# Editing a minibinder against a DUF2185 domain-containing protein

The starting design is a 64-residue, three-helix minibinder modelled against a DUF2185 domain-containing protein.

Target sequence: MSNDWAFAEPQTHAVVTLKQITEGEAPILLVFHEKSDGDWLFLDGGPFSVEEASLVPFQTIATLDPSIVELAKLPPGWTAKRSARGEPWQCSPSKELPEA

Starting design: STSEQKFMIKIVKAFIRQLDLNPDLAKYFSDEFEDFLEEFKEEPADNNPEARELYEELLERLKQ

Computed backbone of the complex, before any changes:
């Protein structure tokens, strides 16, 4: 049995996503790799409430949508977005957030 | 708790990121969102300079 995990963070690393994504109701269309503490955000680009935000293991996201493996080299401080599942990722530097 | 405050900070970052790409999403935020903002202001933002700056950045985006 081989471990083909492509990301620098371990499979158990907690990442932010939305309940609609983990429940299969919405696609992952917007991804942020934040500079702080290896934070990753996996979002659908639509509105969400606080209750819908969740932390899940990184491997949960990769299982739900294996295409995120294409972002394994997305640097900290970068954004990836796409118009629909199956479309190419468009990557760019993220707008700088204040640092304390 | 500290872990709850860290999660709240991550939620605020997610809101800021989405608003930077789609400012029109601000119109979908509810009174329940206002309750979250007040809680964030009273704890993470009051005790943590990074969280205070994020709070102010979020308010800037919501003015639109």
């Amino acid at each position: 049995m081989s471990n083909d995990w492509a990301f620098a963070e371990p499979q158990t690393h907690a990442v932010v996503t939305l309940k609609q994504i983990t429940e299969g109701e919405a696609p992952i269309l917007l991804v942020f790799h934040e500079k702080s503490d290896g934070d990753w955000l996996f979002l659908d680009g639509g509105p969400f409430s606080v209750e819908e935000a969740s932390l899940v293991p990184f491997q949960t996201i990769a299982t739900l949508d294996p295409s995120i493996v294409e972002l394994a080299k997305l640097p900290p401080g970068w954004t990836a977005k796409r118009s629909a599942r199956g479309e190419p990722w468009q990557c760019s530097p993220s707008k700088e957030l204040p640092e304390a | 708790s500290t872990s709850e405050q860290k999660f709240m900070i991550k939620i605020v970052k997610a809101f800021i990121r989405q608003l930077d790409l789609n400012p029109d999403l601000a119109k979908y935020f509810s009174d329940e969102f206002e309750d979250f903002l007040e809680e964030f202001k009273e704890e993470p933002a009051d005790n943590n300079p990074e969280a205070r700056e994020l709070y102010e950045e979020l308010l800037e985006r919501l003015k639109q």

Binder helix 1 lies across the target's strands, mixing hydrophobic packing with salt bridges. Helix 2 rests against the target's G46 to V50 stretch, and helix 3 meets its C-terminal tail. All structures and outcomes here come from computation, not from laboratory measurement.

Each variant edits the running best, which is at first the starting design.

## R17V

What happens when valine replaces this helix 1 arginine?

Prediction: Modelled binding is weaker. Binder R17 lies against target F32 and L97, forms a salt bridge with E34 and hydrogen-bonds to the K95 backbone. Valine touches only target L30 and F32. Binder K13 picks up target E34 and L97, apparently without making up for the arginine.

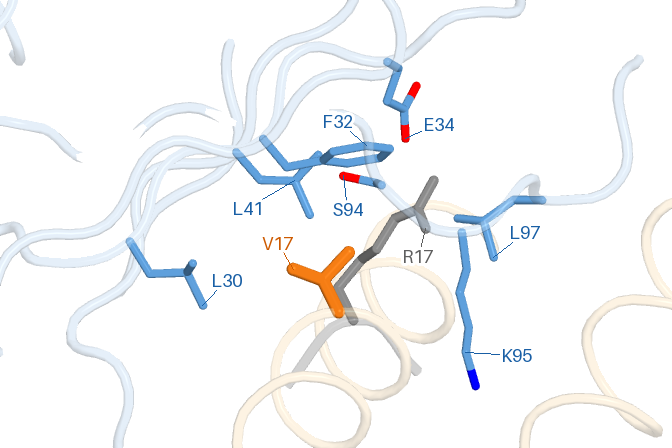
R17V is shown with the old side chain gray, the new one orange, and target residues, including F32, E34 and K95, blue. Dashes in these pictures mark polar contacts in a single prediction; the discussion ignores those that don't recur across predictions.

## K13Q+E57G

How do glutamine in helix 1 and glycine in helix 3 fare?

Prediction: The pair is a predicted loss. Glutamine gives up a hydrogen bond to target S36 and a salt bridge with D39, while glycine loses contact with target P98. Either could matter, as could glycine's tendency to loosen helices.

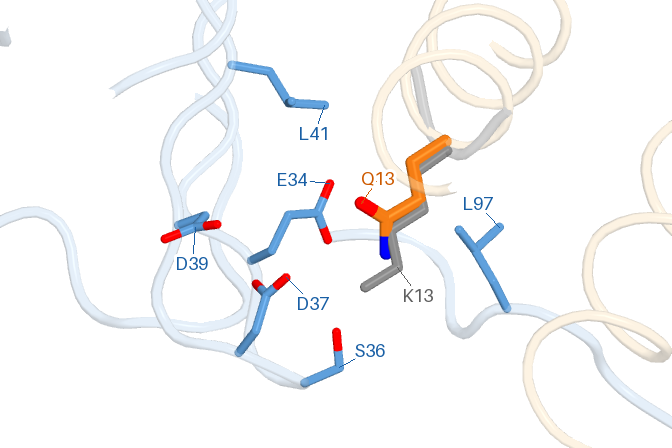
K13Q appears beside target E34, S36, D37 and D39.

## F7P+L54E

What follows from proline in helix 1 and glutamate in helix 3?

Prediction: Predicted binding is far weaker. Binder F7 normally covers target A53, S54 and L55, and binder L54 meets target L97. The variant cannot be placed reliably, so its contacts are unknown. Proline may disturb the helix, and glutamate may put charge in a hydrophobic spot.

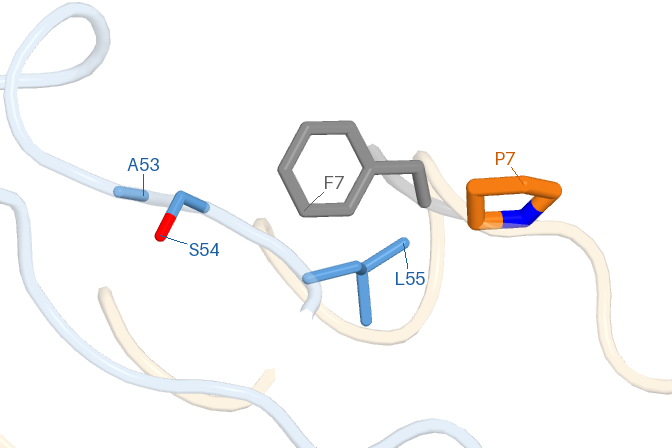
F7P is drawn with target A53, S54 and L55.

## A14M+E53A

What comes of a longer side chain in helix 1 and a shorter one in helix 3?

Prediction: Computed binding is about the same. Binder A14 touches only target L43, whereas methionine also reaches V16, L18, L41, F48 and A53. Binder position 53 still meets target P98. The extra packing brings this pair no net advantage, and the starting design remains the running best.

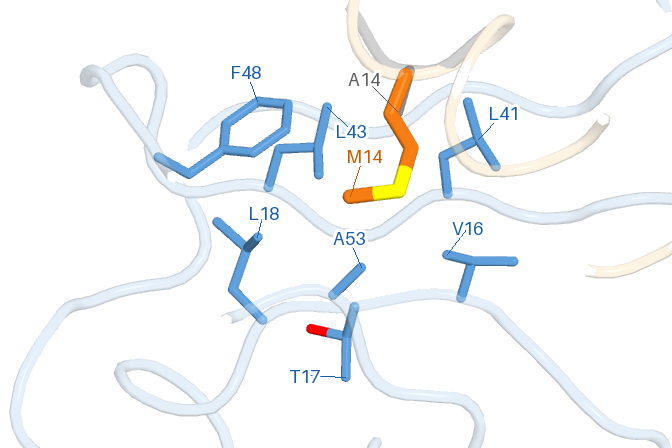
A14M sits among target V16, L18, L41, L43 and F48.

## Q18H+D20A

How does helix 1 respond to histidine and alanine here?

Prediction: The variant comes out behind in the prediction. Histidine keeps most of glutamine's contacts and adds a hydrogen bond to the target G45 backbone, but loses target L30. Alanine removes the salt bridge with target K95, a plausible cost that cannot be separated from the histidine's effect.

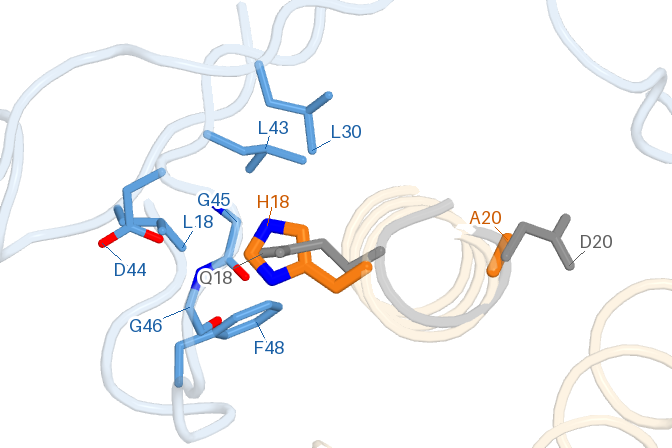
Q18H+D20A is shown with target L30, L43, G45, G46 and F48.

## R17K

What does exchanging one positive side chain for another do?

Prediction: It weakens predicted binding. Lysine retains the salt bridge with target E34 and contact with F32 and L97, but not the hydrogen bond to the K95 backbone. Binder K13 also loses target D39, and binder A14 loses target L43. Charge alone seems insufficient, perhaps because arginine's broad tip can engage several partners at once.

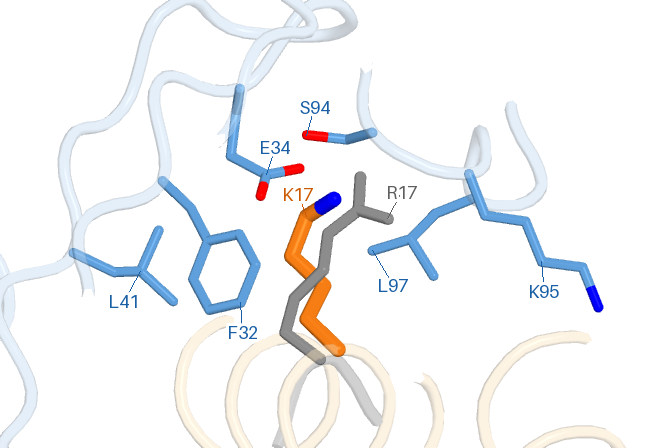
R17K lies near target F32, E34, K95 and L97.

## F7Y+A14L

Where do tyrosine and leucine in helix 1 leave the design?

Prediction: It falls behind in the prediction. Tyrosine keeps target L55 but trades packing against A53 and S54 for a hydrogen bond to the A53 backbone. Leucine extends beyond target L43 to V16, L41 and F48. These contacts do not clearly explain the loss.

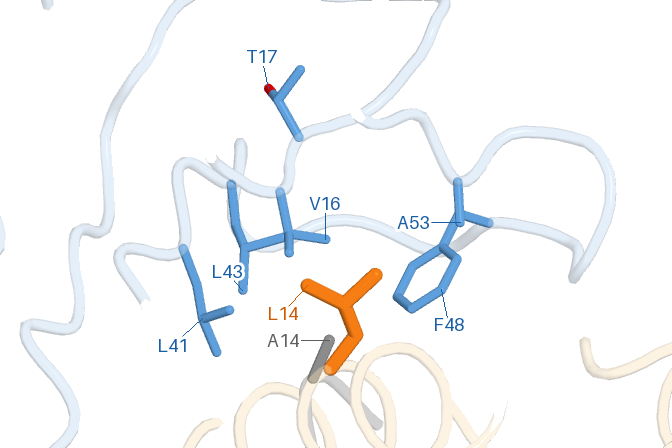
A14L is drawn among target V16, L41, L43 and F48.

## E57N

What happens when this helix 3 glutamate becomes asparagine?

Prediction: Expected binding is essentially unchanged. Both side chains rest against target P98, suggesting that this contact needs no negative charge. The edit is not carried forward.

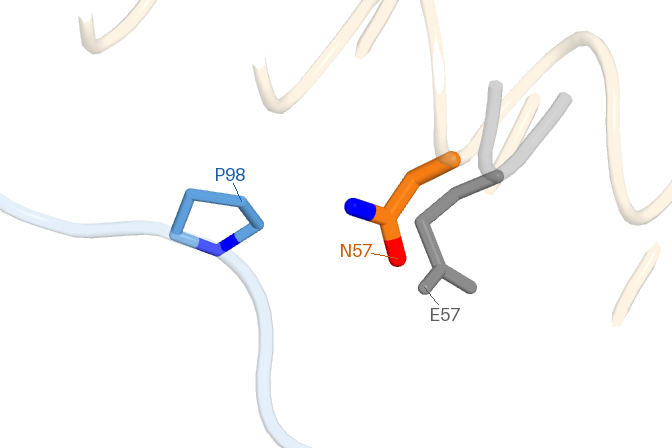
E57N appears next to target P98.

## L25V+E53P

How do valine in helix 2 and proline in helix 3 compare with the running best?

Prediction: Together they give a predicted loss. Binder L25 spans target G46 and P47, while the shorter valine reaches only P47. Proline preserves contact with target P98 but may strain its helix, so either edit could be responsible.

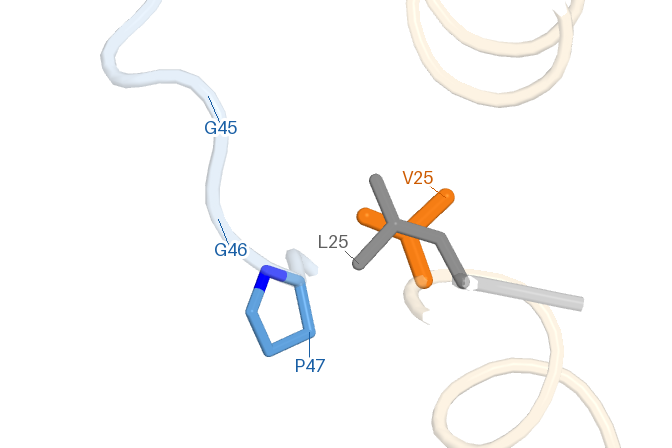
L25V is shown beside target G45, G46 and P47.

## A14Q+Q18M

What do glutamine and methionine do on neighbouring turns of helix 1?

Prediction: The predicted loss is large. Binder Q14 reaches past target L43 to L41 and F48, placing a polar amide in hydrophobic surroundings, which is probably costly. Binder M18 loses target L30 and G45 and the hydrogen bond to the G46 backbone. The salt bridge from binder K13 to target D39 also disappears.

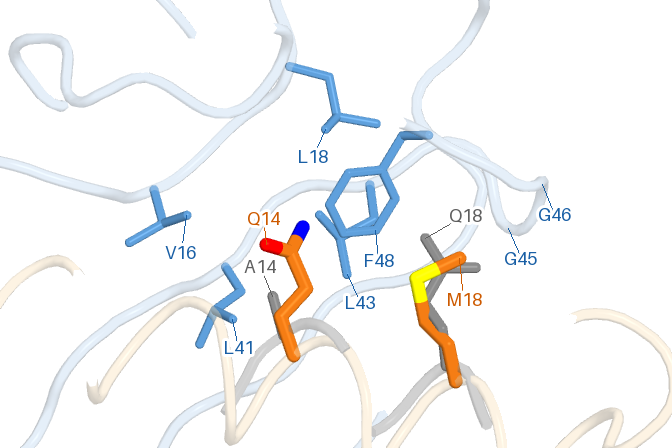
A14Q+Q18M is drawn with target L41, L43, G46 and F48.

## F7L+R17K

What changes when leucine at position 7 accompanies lysine at 17?

Prediction: This variant comes out far behind in the prediction. Leucine keeps target L55 but loses A53 and S54, and lysine again misses the target K95 backbone. Since R17K alone costs less, removing the aromatic ring appears to add to the damage. The running best is still the starting design.

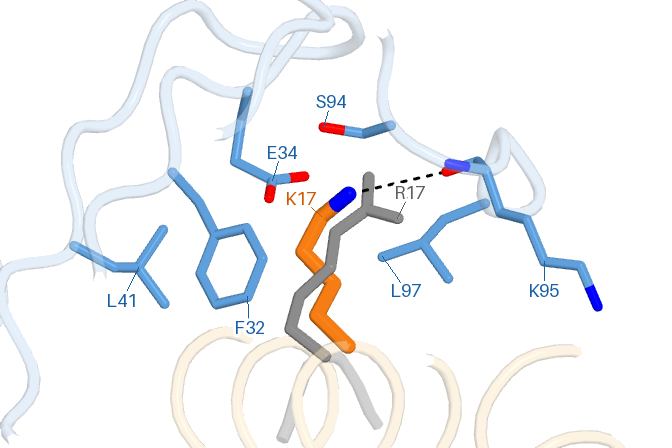
R17K appears with target F32, E34, K95 and L97.

## A14M+Q18T

How does methionine at position 14 fare alongside threonine at 18?

Prediction: Predicted binding is stronger, and this becomes the running best. Methionine again spreads from target L43 across the surrounding hydrophobic patch. Threonine touches only target G45, giving up glutamine's wider packing and hydrogen bond, while binder F29 gains target P47. Because A14M+E53A is neutral, a smaller neighbour may help accommodate methionine, though neither edit is tested alone.

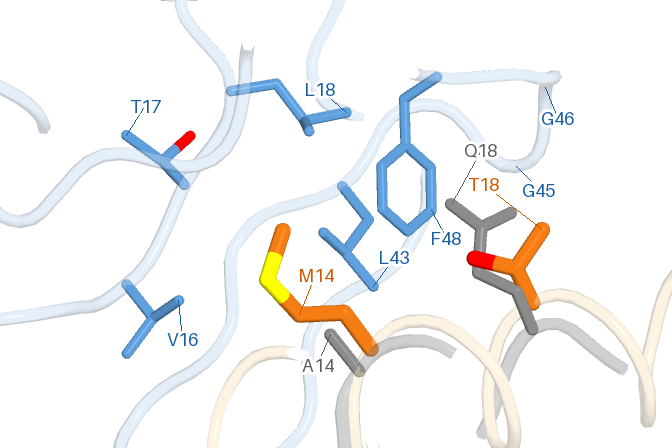
A14M+Q18T is shown near target V16, L18, L43, G45 and F48.

## E32L+F33N

What results from adjacent leucine and asparagine in helix 2?

Prediction: The result is a predicted gain, and both edits join the running best. Binder F33 lies against target F48, S49 and V50. Asparagine keeps the S49 contact and hydrogen-bonds to the backbone of the other two. Binder E32 has no lasting contact, and leucine only grazes target F48 and S49. The new hydrogen bonds are a plausible explanation, but the credit belongs to the pair.

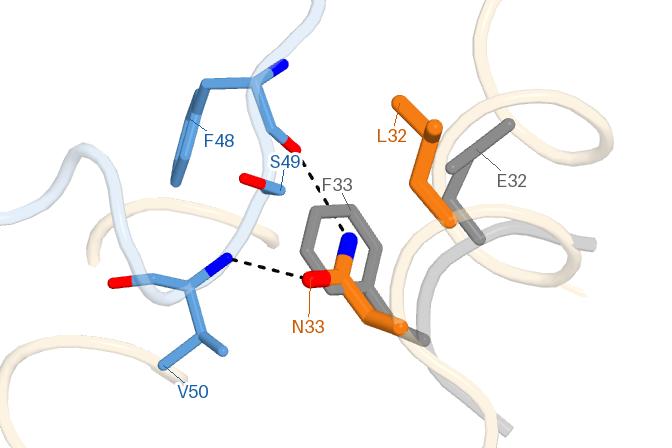
E32L+F33N lies alongside target F48, S49 and V50.

## K10R+E53Y

What is the effect of arginine in helix 1 with tyrosine in helix 3?

Prediction: The variant comes out about level in the prediction and is not kept. Arginine retains lysine's contacts with target V16 and D39 but loses the D37 salt bridge. Tyrosine extends from target P98 to E99 and A100. The changes may offset each other, or both may matter little.

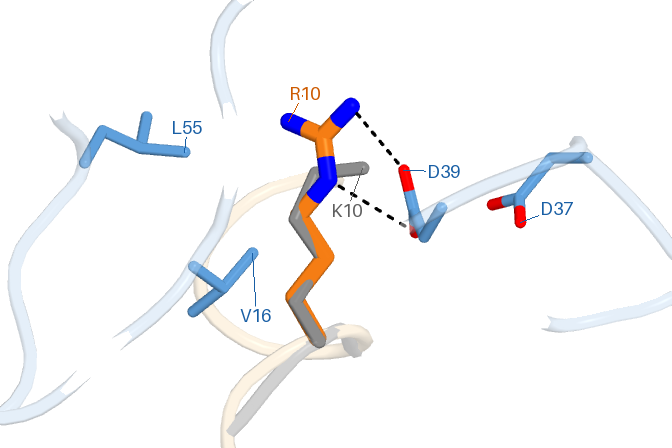
K10R is drawn with target V16, D37, D39 and L55.

## F7Y+E57R

How do an added hydroxyl in helix 1 and a reversed charge in helix 3 play out?

Prediction: Modelled binding holds roughly steady, so the running best stays. Tyrosine keeps target L55 and replaces packing against A53 with a backbone hydrogen bond. Arginine meets target P98 as glutamate does. Tyrosine therefore seems tolerable, at least in this combination.

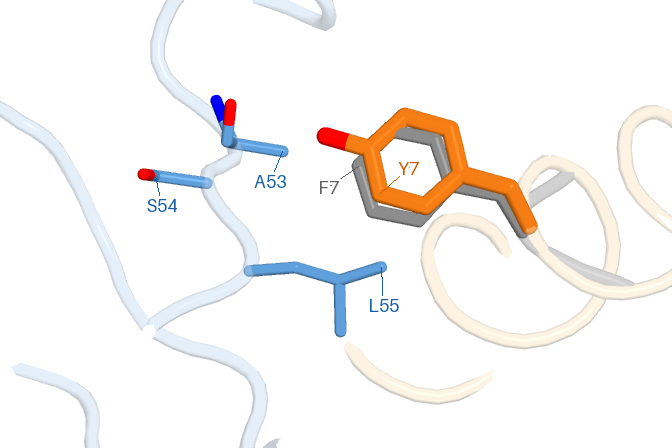
F7Y appears beside target A53, S54 and L55.

## E50Y

What happens when tyrosine replaces this helix 3 glutamate?

Prediction: It comes out ahead in the prediction and is carried forward. Glutamate touches target E99 and A100 and hydrogen-bonds to the latter's backbone. Tyrosine lies along target P98, E99 and A100 and instead bonds to target S36, which binder K13 releases. The gain may come from a ring that covers the tail while its hydroxyl reaches a second loop.

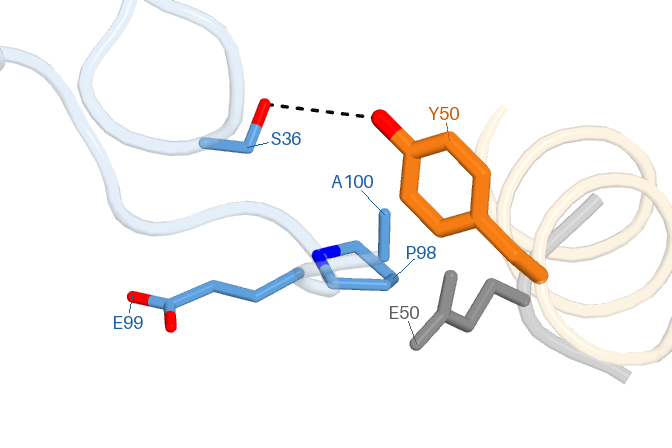
E50Y is shown with target S36, P98, E99 and A100.

## L21I

What does swapping this helix 1 leucine for its isomer do?

Prediction: There is no clear change in predicted binding, and the edit is not kept. Leucine touches target L30 and F32, isoleucine only L30, and binder E57 gains target L97. The lost contact may be minor or compensated.

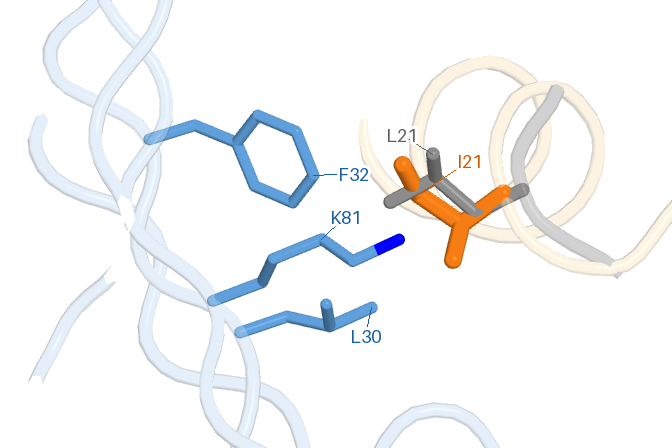
L21I is drawn near target L30, F32 and K81.

## The overall best design

The overall best carries A14M+Q18T+E32L+F33N+E50Y. Its predicted binding is far stronger than the starting design's, and its interface is modelled with confidence.

Final design: STSEQKFMIKIVKMFIRTLDLNPDLAKYFSDLNEDFLEEFKEEPADNNPYARELYEELLERLKQ

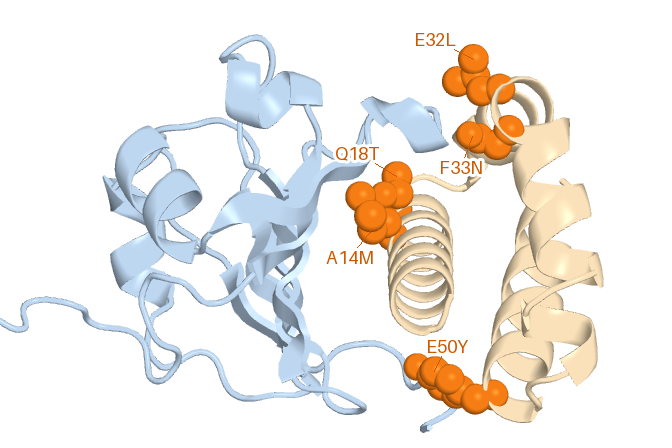
The whole final complex shows the target in pale blue and the binder in pale orange, with side chains that differ from the start as orange spheres.

## What this target wants from a binder

On helix 1, the predictions favor an aromatic ring at position 7 against target A53 to L55, and methionine at 14, paired with threonine at 18, for the hydrophobic patch around target L43. Arginine is preferred at 17, where it links target E34 to the K95 backbone. Binder K10, K13 and D20 supply flanking salt bridges to target D37, D39 and K95.

On helix 2, they favor leucine at 32 together with asparagine at 33, whose amide bonds to the backbone of target F48 and V50. On helix 3, tyrosine at 50 joins the target's tail to its S36 loop, while binder position 57 appears to accept different charges.

The predictions argue against valine or lysine at binder position 17. With less certainty, because the edits come in pairs, they also disfavor leucine at 7, glutamine or leucine at 14, histidine or methionine at 18, valine at 25, glutamate at 54, removing the charge at 13 or 20, and putting proline or glycine into the helices.